The target is the WH1 domain of human Homer protein homolog 1: MGEQPIFSTRAHVFQIDPNTKKNWVPTSKHAVTVSYFYDSTRNVYRIISLDGSKAIINSTITPNMTFTKTSQKFGQWADSRANTVYGLGFSSEHHLSKFAEKFQEFKEAA

The starting antibody Fv, numbered sequentially along each chain: VH: QITLKESGPTLVKPTQTLTLTCTVSGFSLNDYGVHWIRQPPGKALEWLGVIVNEDLYIYNAAFMSRLTITKDNSKNQVVLTMNNMDPVDTATYYCARLHEYYPHFAYWGQGTLVTVSS VL: DIQMTQSPSSLSASVGDRVTITCKASQDIEGYLAWYQQKPGKAPKLLIYDHNKLQTGVPDRFSGSGYGTDFTFTISSLQPEDIATYFCQQELSNIATFGQGTKLEIK

Co-folded model of the target and the binder:
Amino acid sequence: MGEQPIFSTRAHVFQIDPNTKKNWVPTSKHAVTVSYFYDSTRNVYRIISLDGSKAIINSTITPNMTFTKTSQKFGQWADSRANTVYGLGFSSEHHLSKFAEKFQEFKEAA
Amino acid sequence: QITLKESGPTLVKPTQTLTLTCTVSGFSLNDYGVHWIRQPPGKALEWLGVIVNEDLYIYNAAFMSRLTITKDNSKNQVVLTMNNMDPVDTATYYCARLHEYYPHFAYWGQGTLVTVSS
Amino acid sequence: DIQMTQSPSSLSASVGDRVTITCKASQDIEGYLAWYQQKPGKAPKLLIYDHNKLQTGVPDRFSGSGYGTDFTFTISSLQPEDIATYFCQQELSNIATFGQGTKLEIK
């Protein structure tokens, strides 16, 4: 699938611990690129993050998803297809807010 | 030791298709994508694209209509195909790999000059 | 796309001089910027990442600074082996974009 990133940021990536469903487990050691992509083949928006060749996030945005800001620098969303909750830690409140704005924008465009 | 090496023709006629092969060692193509970057003589580097896996590849929008990148994990090879070559496509072509954690190119091939002329 | 504009395009200096090169991003990239050295006929070599972190094995006469959109690369005391073209790259996006380069020559 040939796709173009339409918005990029850097963040630390986390997933909810599948055993406890309460603790965050880091899936990146460093801040990594997290991007919104438009998939023109399927006409959907996705959030993709890569650590090497590994897709540590590949989440299709659906109308029933919500991005929740849980602190000044951390936000999350549930992905039922991936059966996980993704968490992002940002360097600033500004970058968190910008990511959240884009989430809502692309959710509404879907 | 991580290495990348470009191979293929050094002269191509206008309208022909260029095929370049990057042969890698010291890492698995299952773990890291190989990027293609070119540099016209005396000009800036231009990023062309990357294949991450069979479900995800990213091409520079300026080239995506005529560019294909494929890989063969068993041969440790990544192949660049560029259709409809023009004299302005004369450049040194590099294959490169990102750093393990940062999105900068820590590993480069030696490059191969491709000349497009009649 | 994030465009990188570099200045000057060429520079001539004497051994021992302080050399400064600038790079501007078309949008805020925080500190996610790398600097490369490219000698004639060779592939680029990474010098600096995360705007100011020195790659292993790179002499400390090379340094970087800046944040947001404006970045500076400095050679504190130019050496003869530093003849090369230098360029920046933003480290924010999945699409790599490079400055056009600065060709550095020794007087």

All structures and binding changes described here are computed predictions, not measurements.

Problem 1. What follows from mutating heavy-chain tyrosine 57 to lysine, with light-chain aspartate 28 to tyrosine and tyrosine 32 to phenylalanine?

Solution. Computed binding goes down sharply, so the starting design remains the parent sequence. Heavy-chain Tyr57 originally rests against target Met1, and light-chain Tyr32 against target Arg10. The variant cannot be placed reliably on the target, leaving the cause unknown.

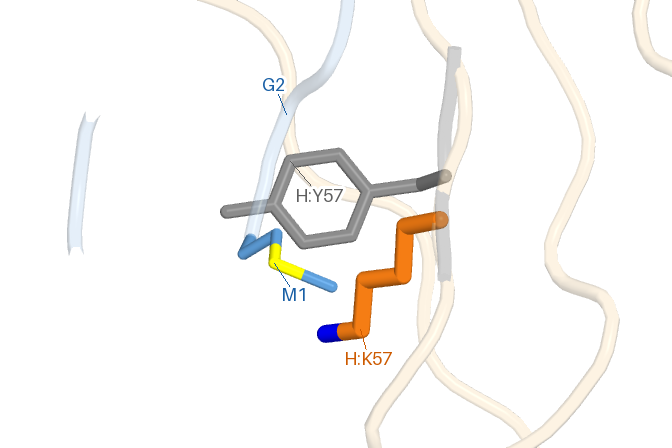
Heavy-chain tyrosine 57 to lysine near target Met1 and Gly2, with the old side chain gray, the new one orange and target residues blue. Dashes in these pictures mark polar contacts in a single prediction; the description keeps to bonds found in a majority of the models.

Problem 2. How do heavy-chain aspartate 31 to serine, tyrosine 57 to glutamine and tyrosine 101 to arginine fare with light-chain leucine 92 to glycine?

Solution. They are predicted to be strongly deleterious. In the parent sequence, heavy-chain Tyr101 lies against target His30, and light-chain Leu92 against target Thr9 and Arg10. Glycine has no side chain to supply such packing, but no dependable structure confirms this explanation.

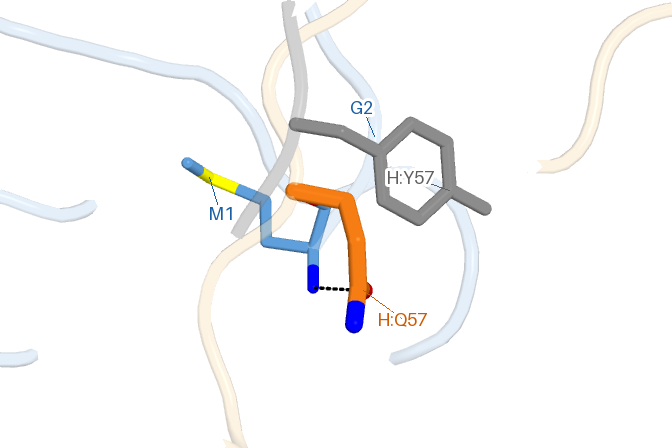
Heavy-chain tyrosine 57 to glutamine, near target Met1 and Gly2.

Problem 3. What is the effect of heavy-chain valine 52 to leucine, aspartate 55 to phenylalanine, tyrosine 59 to asparagine and tyrosine 101 to threonine?

Solution. The predicted effect is strongly negative. Val52 of CDR-H2 normally fits against target Leu50 and Ser53. Larger residues might crowd this loop, although the variant's binding arrangement is uncertain.

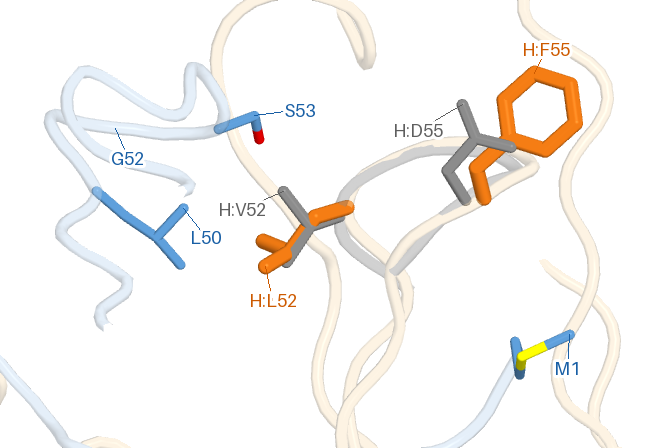
Heavy-chain valine 52 to leucine and aspartate 55 to phenylalanine, with target Met1, Leu50 and Ser53.

Problem 4. What happens with heavy-chain tyrosine 57 to lysine and tyrosine 102 to serine, plus light-chain glutamine 55 to histidine and asparagine 94 to valine?

Solution. Computed binding falls steeply. Light-chain Asn94 hydrogen-bonds to target Ser35, which a valine side chain cannot do. Without a trustworthy modelled complex, however, the loss remains unexplained.

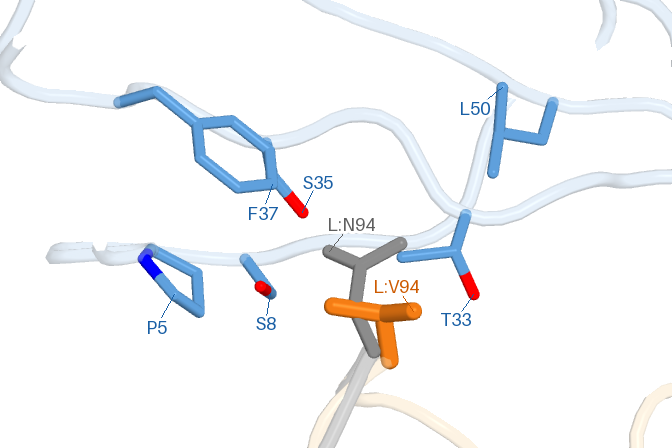
Light-chain asparagine 94 to valine, near target Ser35 and Phe37.

Problem 5. How does binding respond to heavy-chain glycine 33 to leucine, leucine 98 to arginine and glutamate 100 to arginine?

Solution. Computed binding goes up, and this variant becomes the parent sequence. In CDR-H1, Leu33 packs against target Ser53, replacing glycine's backbone hydrogen bond. In CDR-H3, Arg98 just reaches the target, while Arg100 gains packing and a backbone bond with target Gly52. Removing a negative charge near target Asp51 may also help, though the contributions cannot be separated.

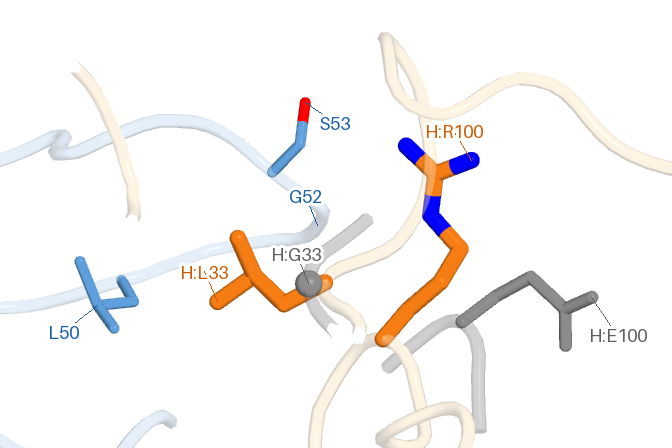
Heavy-chain glutamate 100 to arginine and glycine 33 to leucine, with target Leu50, Gly52 and Ser53.

Problem 6. What comes of heavy-chain asparagine 30 to threonine and aspartate 31 to glutamate, with light-chain glutamate 30 to methionine?

Solution. The set is predicted to be neutral and is not kept. Light-chain Met30 gives up a hydrogen bond to target His95 but adds packing against target Thr9 and Arg10. Both heavy-chain positions lose backbone bonds to target Ser53, possibly cancelling that gain.

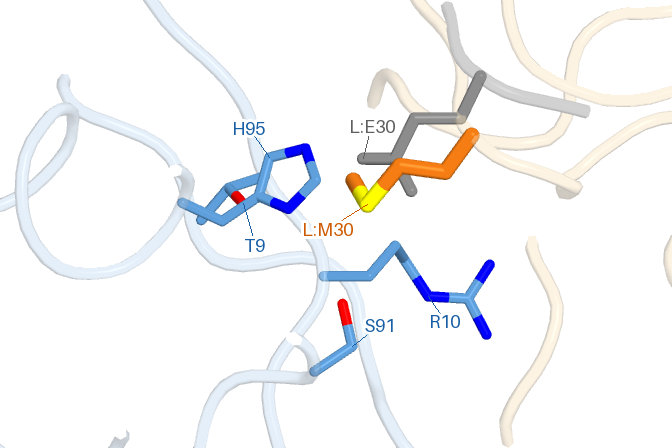
Light-chain glutamate 30 to methionine, near target Thr9, Arg10 and His95.

Problem 7. What about heavy-chain asparagine 30 to threonine and tyrosine 102 to serine, with light-chain isoleucine 95 to leucine?

Solution. The predicted effect is negative. Light-chain Leu95 preserves contact with target Gln4 and Pro5, but heavy-chain Thr30 loses the bond to target Ser53 and Ser102 only grazes target Arg10. The heavy chain's looser fit may be responsible.

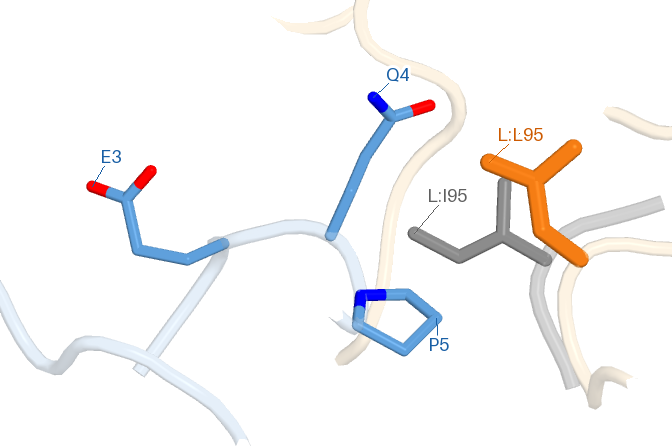
Light-chain isoleucine 95 to leucine, beside target Gln4 and Pro5.

Problem 8. How do heavy-chain tyrosine 32 to asparagine, isoleucine 58 to methionine and tyrosine 101 to glutamate combine with light-chain tyrosine 32 to glutamate?

Solution. Together they are predicted to be damaging. Light-chain Glu32 gains a salt bridge with target Arg10, but heavy-chain Glu101 loses the ring's packing against target Val32 and Asp51. A negative charge near that aspartate is plausibly unfavorable too.

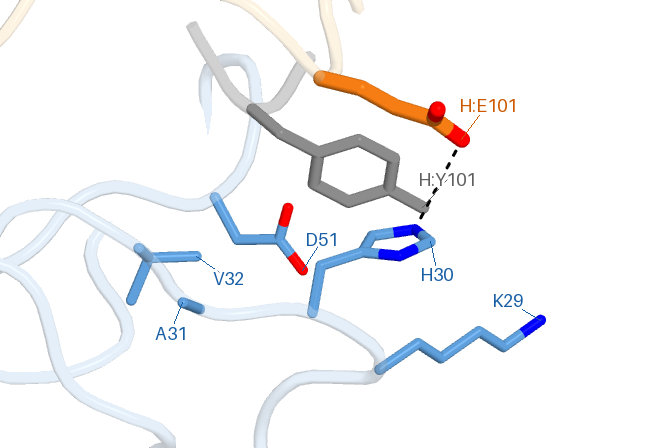
Heavy-chain tyrosine 101 to glutamate, with target His30, Val32 and Asp51.

Problem 9. What results from heavy-chain asparagine 30 to threonine, arginine 98 to methionine and arginine 100 to serine, plus light-chain serine 93 to glutamine?

Solution. Computed binding goes down. Although light-chain Gln93 settles against target Pro5, heavy-chain Met98 makes no lasting contact. Heavy-chain Ser100 keeps the backbone bond to target Gly52 but loses the packing, suggesting that arginine's side chain matters.

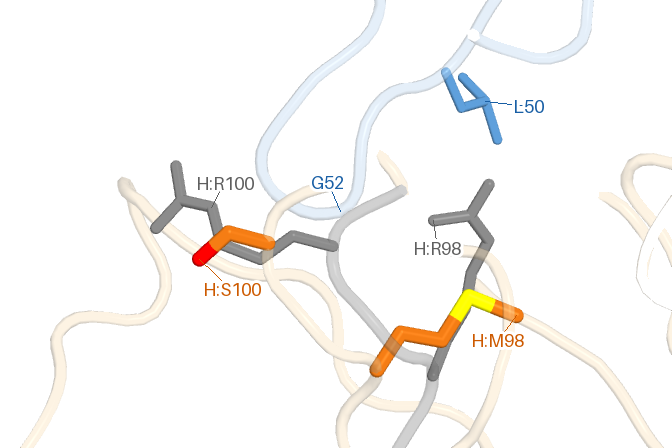
Heavy-chain arginine 100 to serine and arginine 98 to methionine, near target Leu50 and Gly52.

Problem 10. What do heavy-chain leucine 29 to asparagine, tyrosine 32 to histidine, valine 52 to arginine and arginine 100 to threonine do?

Solution. They are predicted to be highly damaging. Heavy-chain Arg52 trades hydrophobic contact with target Leu50 for a hydrogen bond to the Ser53 backbone, and heavy-chain Thr100 lets go of target Gly52. A long, charged residue probably suits the leucine surface poorly.

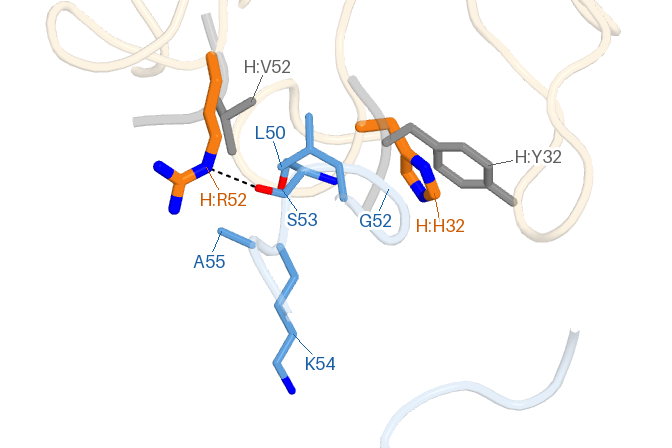
Heavy-chain valine 52 to arginine and tyrosine 32 to histidine, with target Leu50, Gly52 and Ser53.

Problem 11. How does a variant with heavy-chain asparagine 30 to leucine, aspartate 55 to tyrosine, tyrosine 57 to methionine and arginine 100 to threonine fare?

Solution. Computed binding drops markedly. In the parent sequence, heavy-chain Asn30 bonds to target Ser53, Tyr57 to target Met1 and Gly2, and Arg100 to target Gly52. The variant's placement is too uncertain to show which bonds survive.

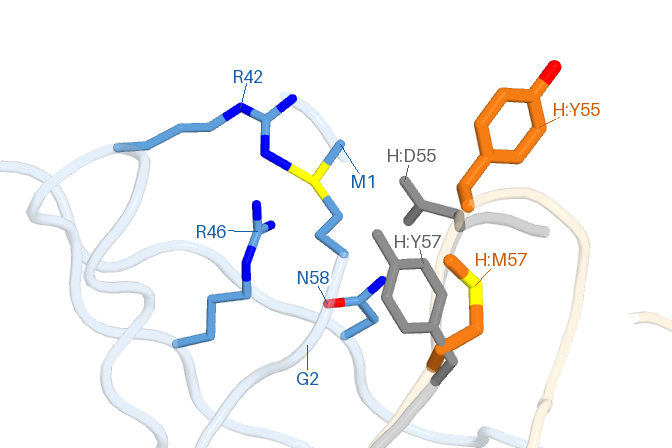
Heavy-chain tyrosine 57 to methionine and aspartate 55 to tyrosine, near target Met1, Gly2 and Arg46.

Problem 12. What follows from heavy-chain aspartate 31 to histidine and tyrosine 102 to tryptophan, with light-chain leucine 92 to serine?

Solution. This variant is predicted to be deleterious. Light-chain Ser92 retains the backbone bond to target Thr33 but seems too small to cover target Ser8 through Arg10. Heavy-chain Trp102 shifts from target Arg10 to His30, and heavy-chain His31 loses the bond to target Ser53.

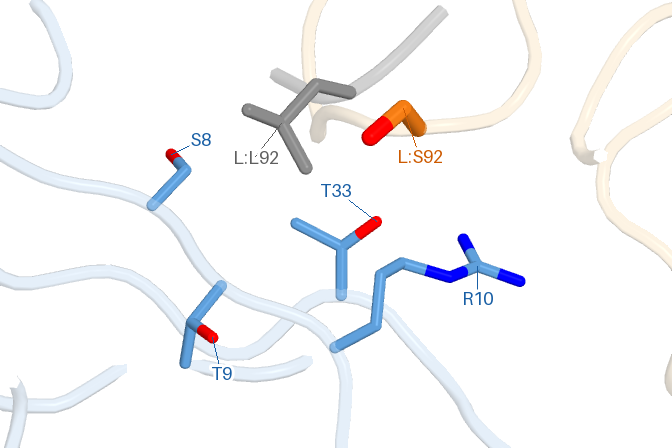
Light-chain leucine 92 to serine, with target Ser8, Thr9, Arg10 and Thr33.

Problem 13. What happens with heavy-chain aspartate 31 to glutamate and tyrosine 57 to lysine, plus light-chain glutamate 30 to methionine and isoleucine 95 to leucine?

Solution. Computed binding goes up sharply, making this the parent sequence. Heavy-chain Lys57 exchanges contacts with target Met1 and Gly2 for a backbone bond with Glu3, whose charge may also suit lysine. Light-chain Met30 spreads across target Thr9, Arg10 and His95. Heavy-chain Glu31 still holds target Ser53, and light-chain Leu95 target Pro5. Each mutation appears earlier in a neutral or deleterious variant, so the benefit apparently depends on the accompanying residues.

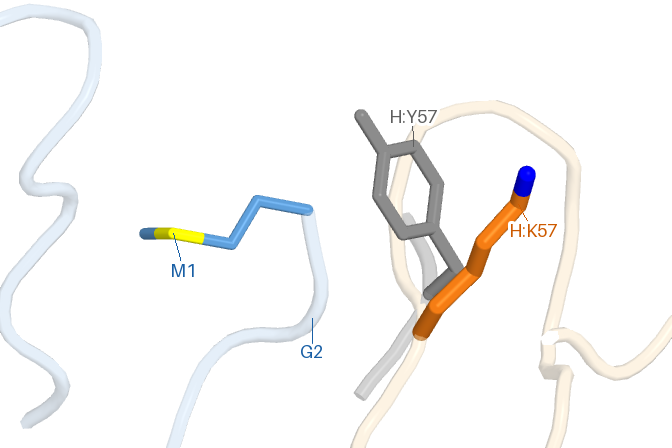
Heavy-chain tyrosine 57 to lysine, near target Met1 and Gly2.

Problem 14. What is the effect of heavy-chain asparagine 30 to threonine, histidine 99 to valine and proline 103 to asparagine, with light-chain asparagine 94 to valine?

Solution. The mutations are predicted to be tolerated, without a gain, and are not retained. Heavy-chain Asn103 adds a hydrogen bond to target Thr33, perhaps offset by heavy-chain Arg100 losing its hold on target Asp51 and Gly52. Light-chain Val94 merely brushes target Leu50.

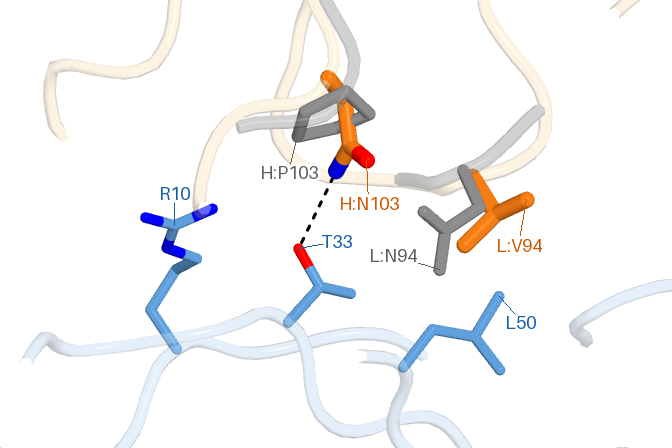
Heavy-chain proline 103 to asparagine and light-chain asparagine 94 to valine, with target Arg10, Thr33 and Leu50.

Problem 15. What about heavy-chain tyrosine 102 to serine, with light-chain histidine 51 to alanine and glutamine 55 to histidine?

Solution. Computed binding is essentially unchanged, and the parent sequence stays. Heavy-chain Ser102 replaces aromatic packing against target Arg10 and His30 with a hydrogen bond to Arg10, seemingly an even exchange here. Neither light-chain position steadily engages the target.

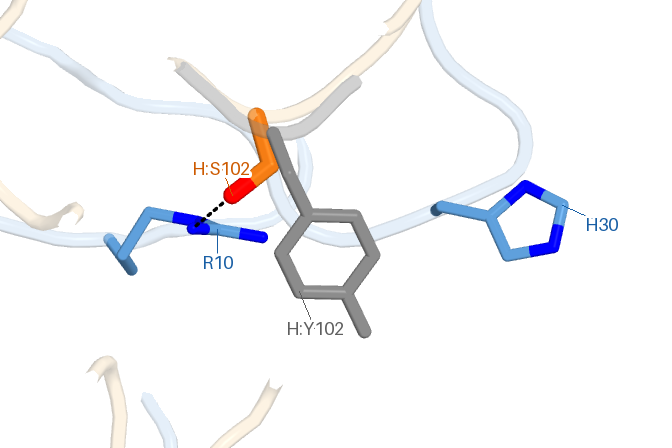
Heavy-chain tyrosine 102 to serine, near target Arg10 and His30.

Problem 16. How do heavy-chain aspartate 55 to glycine and tyrosine 59 to asparagine fare with light-chain leucine 92 to asparagine and asparagine 94 to isoleucine?

Solution. The predicted effect is strongly negative. Light-chain Asn92 loses leucine's contacts with target Thr9, Arg10 and Thr33, while heavy-chain Asn59 no longer covers target Gly2. New packing by light-chain Ile94 against target Pro5 and Phe37 apparently cannot compensate.

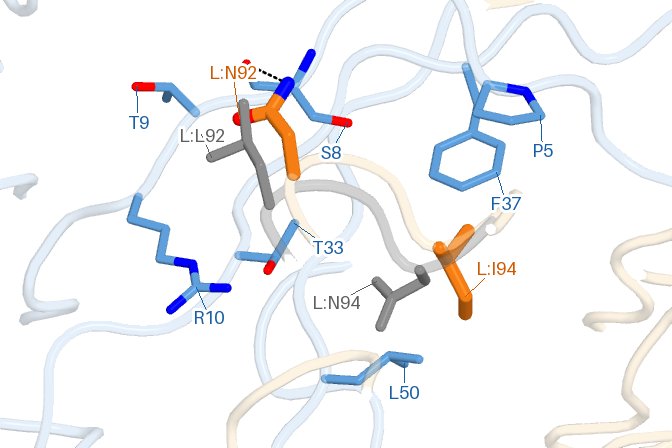
Light-chain leucine 92 to asparagine and asparagine 94 to isoleucine, with target Pro5, Ser8, Arg10 and Phe37.

Problem 17. What comes of heavy-chain asparagine 30 to threonine, tyrosine 102 to serine and proline 103 to asparagine, with light-chain histidine 51 to alanine?

Solution. This combination is predicted to be advantageous and becomes the parent sequence. In CDR-H3, Ser102 swaps ring packing for a hydrogen bond to target Arg10, and Asn103 bonds to target Thr33, which proline scarcely reaches. Heavy-chain Thr30 keeps the bond to target Ser53, and light-chain Ala51 stays off the interface. The two polar CDR-H3 residues may work best together, since variants 14 and 15 each carry one and are predicted to be neutral.

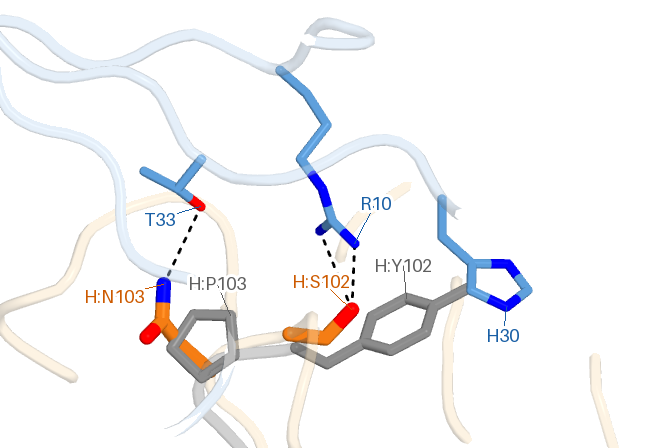
Heavy-chain tyrosine 102 to serine and proline 103 to asparagine, with target Arg10, His30 and Thr33.

Problem 18. What results from heavy-chain lysine 57 to serine and tyrosine 101 to histidine, plus light-chain tyrosine 32 to glutamate and leucine 95 to aspartate?

Solution. Computed binding goes far down. Heavy-chain Ser57 bonds to target Gly2 instead of Glu3, and heavy-chain His101 replaces packing against target Val32 and Asp51 with a hydrogen bond to Asp51. Light-chain Glu32 gains a salt bridge to target Arg10, and Asp95 a hydrogen bond to target Gln4. These polar contacts may not repay the cost of shedding water.

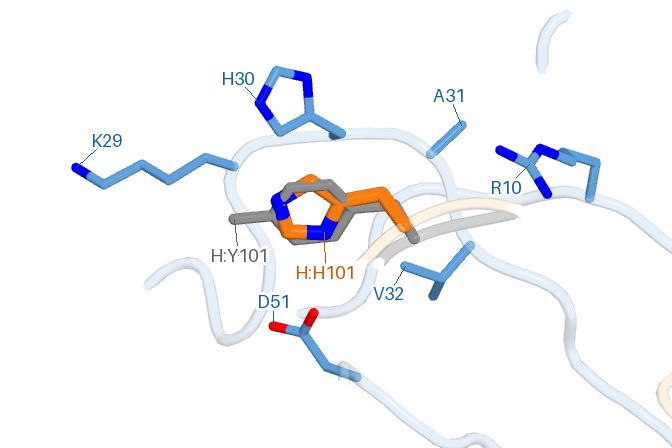
Heavy-chain tyrosine 101 to histidine, near target His30, Val32 and Asp51.

The best design is variant 17, which combines the mutations of variants 5, 13 and 17 and is predicted to bind far better than the start: VH: QITLKESGPTLVKPTQTLTLTCTVSGFSLTEYLVHWIRQPPGKALEWLGVIVNEDLKIYNAAFMSRLTITKDNSKNQVVLTMNNMDPVDTATYYCARRHRYSNHFAYWGQGTLVTVSS VL: DIQMTQSPSSLSASVGDRVTITCKASQDIMGYLAWYQQKPGKAPKLLIYDANKLQTGVPDRFSGSGYGTDFTFTISSLQPEDIATYFCQQELSNLATFGQGTKLEIK

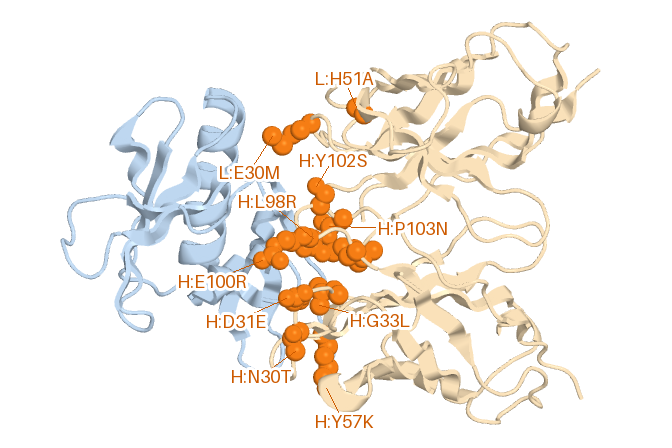
The final complex, with the target pale blue, the binder pale orange and side chains that differ from the start as orange spheres.

The predictions favor a binder that holds the target's Leu50 to Ser53 segment with CDR-H1 backbone bonds, aliphatic heavy-chain Leu33 and Val52, and positive heavy-chain Arg100, which pairs with target Asp51. Around target Arg10, His30 and Thr33, they favor aromatic heavy-chain Tyr101 followed by small, polar Ser102 and Asn103, with packing from light-chain Met30, Tyr32 and Leu92. The target's N-terminus is met by backbone bonds from heavy-chain Lys57 and Tyr59 and by hydrophobic light-chain Leu95, while acidic heavy-chain Asp55 pairs with target Arg46.

Because every variant carries several mutations, single-position lessons remain inferences. The predictions disfavor enlarging heavy-chain Val52, shortening heavy-chain Arg100, and replacing heavy-chain Asp55, Tyr59 or Tyr101 or light-chain Tyr32 or Leu92, even when the replacement offers a new hydrogen bond or salt bridge.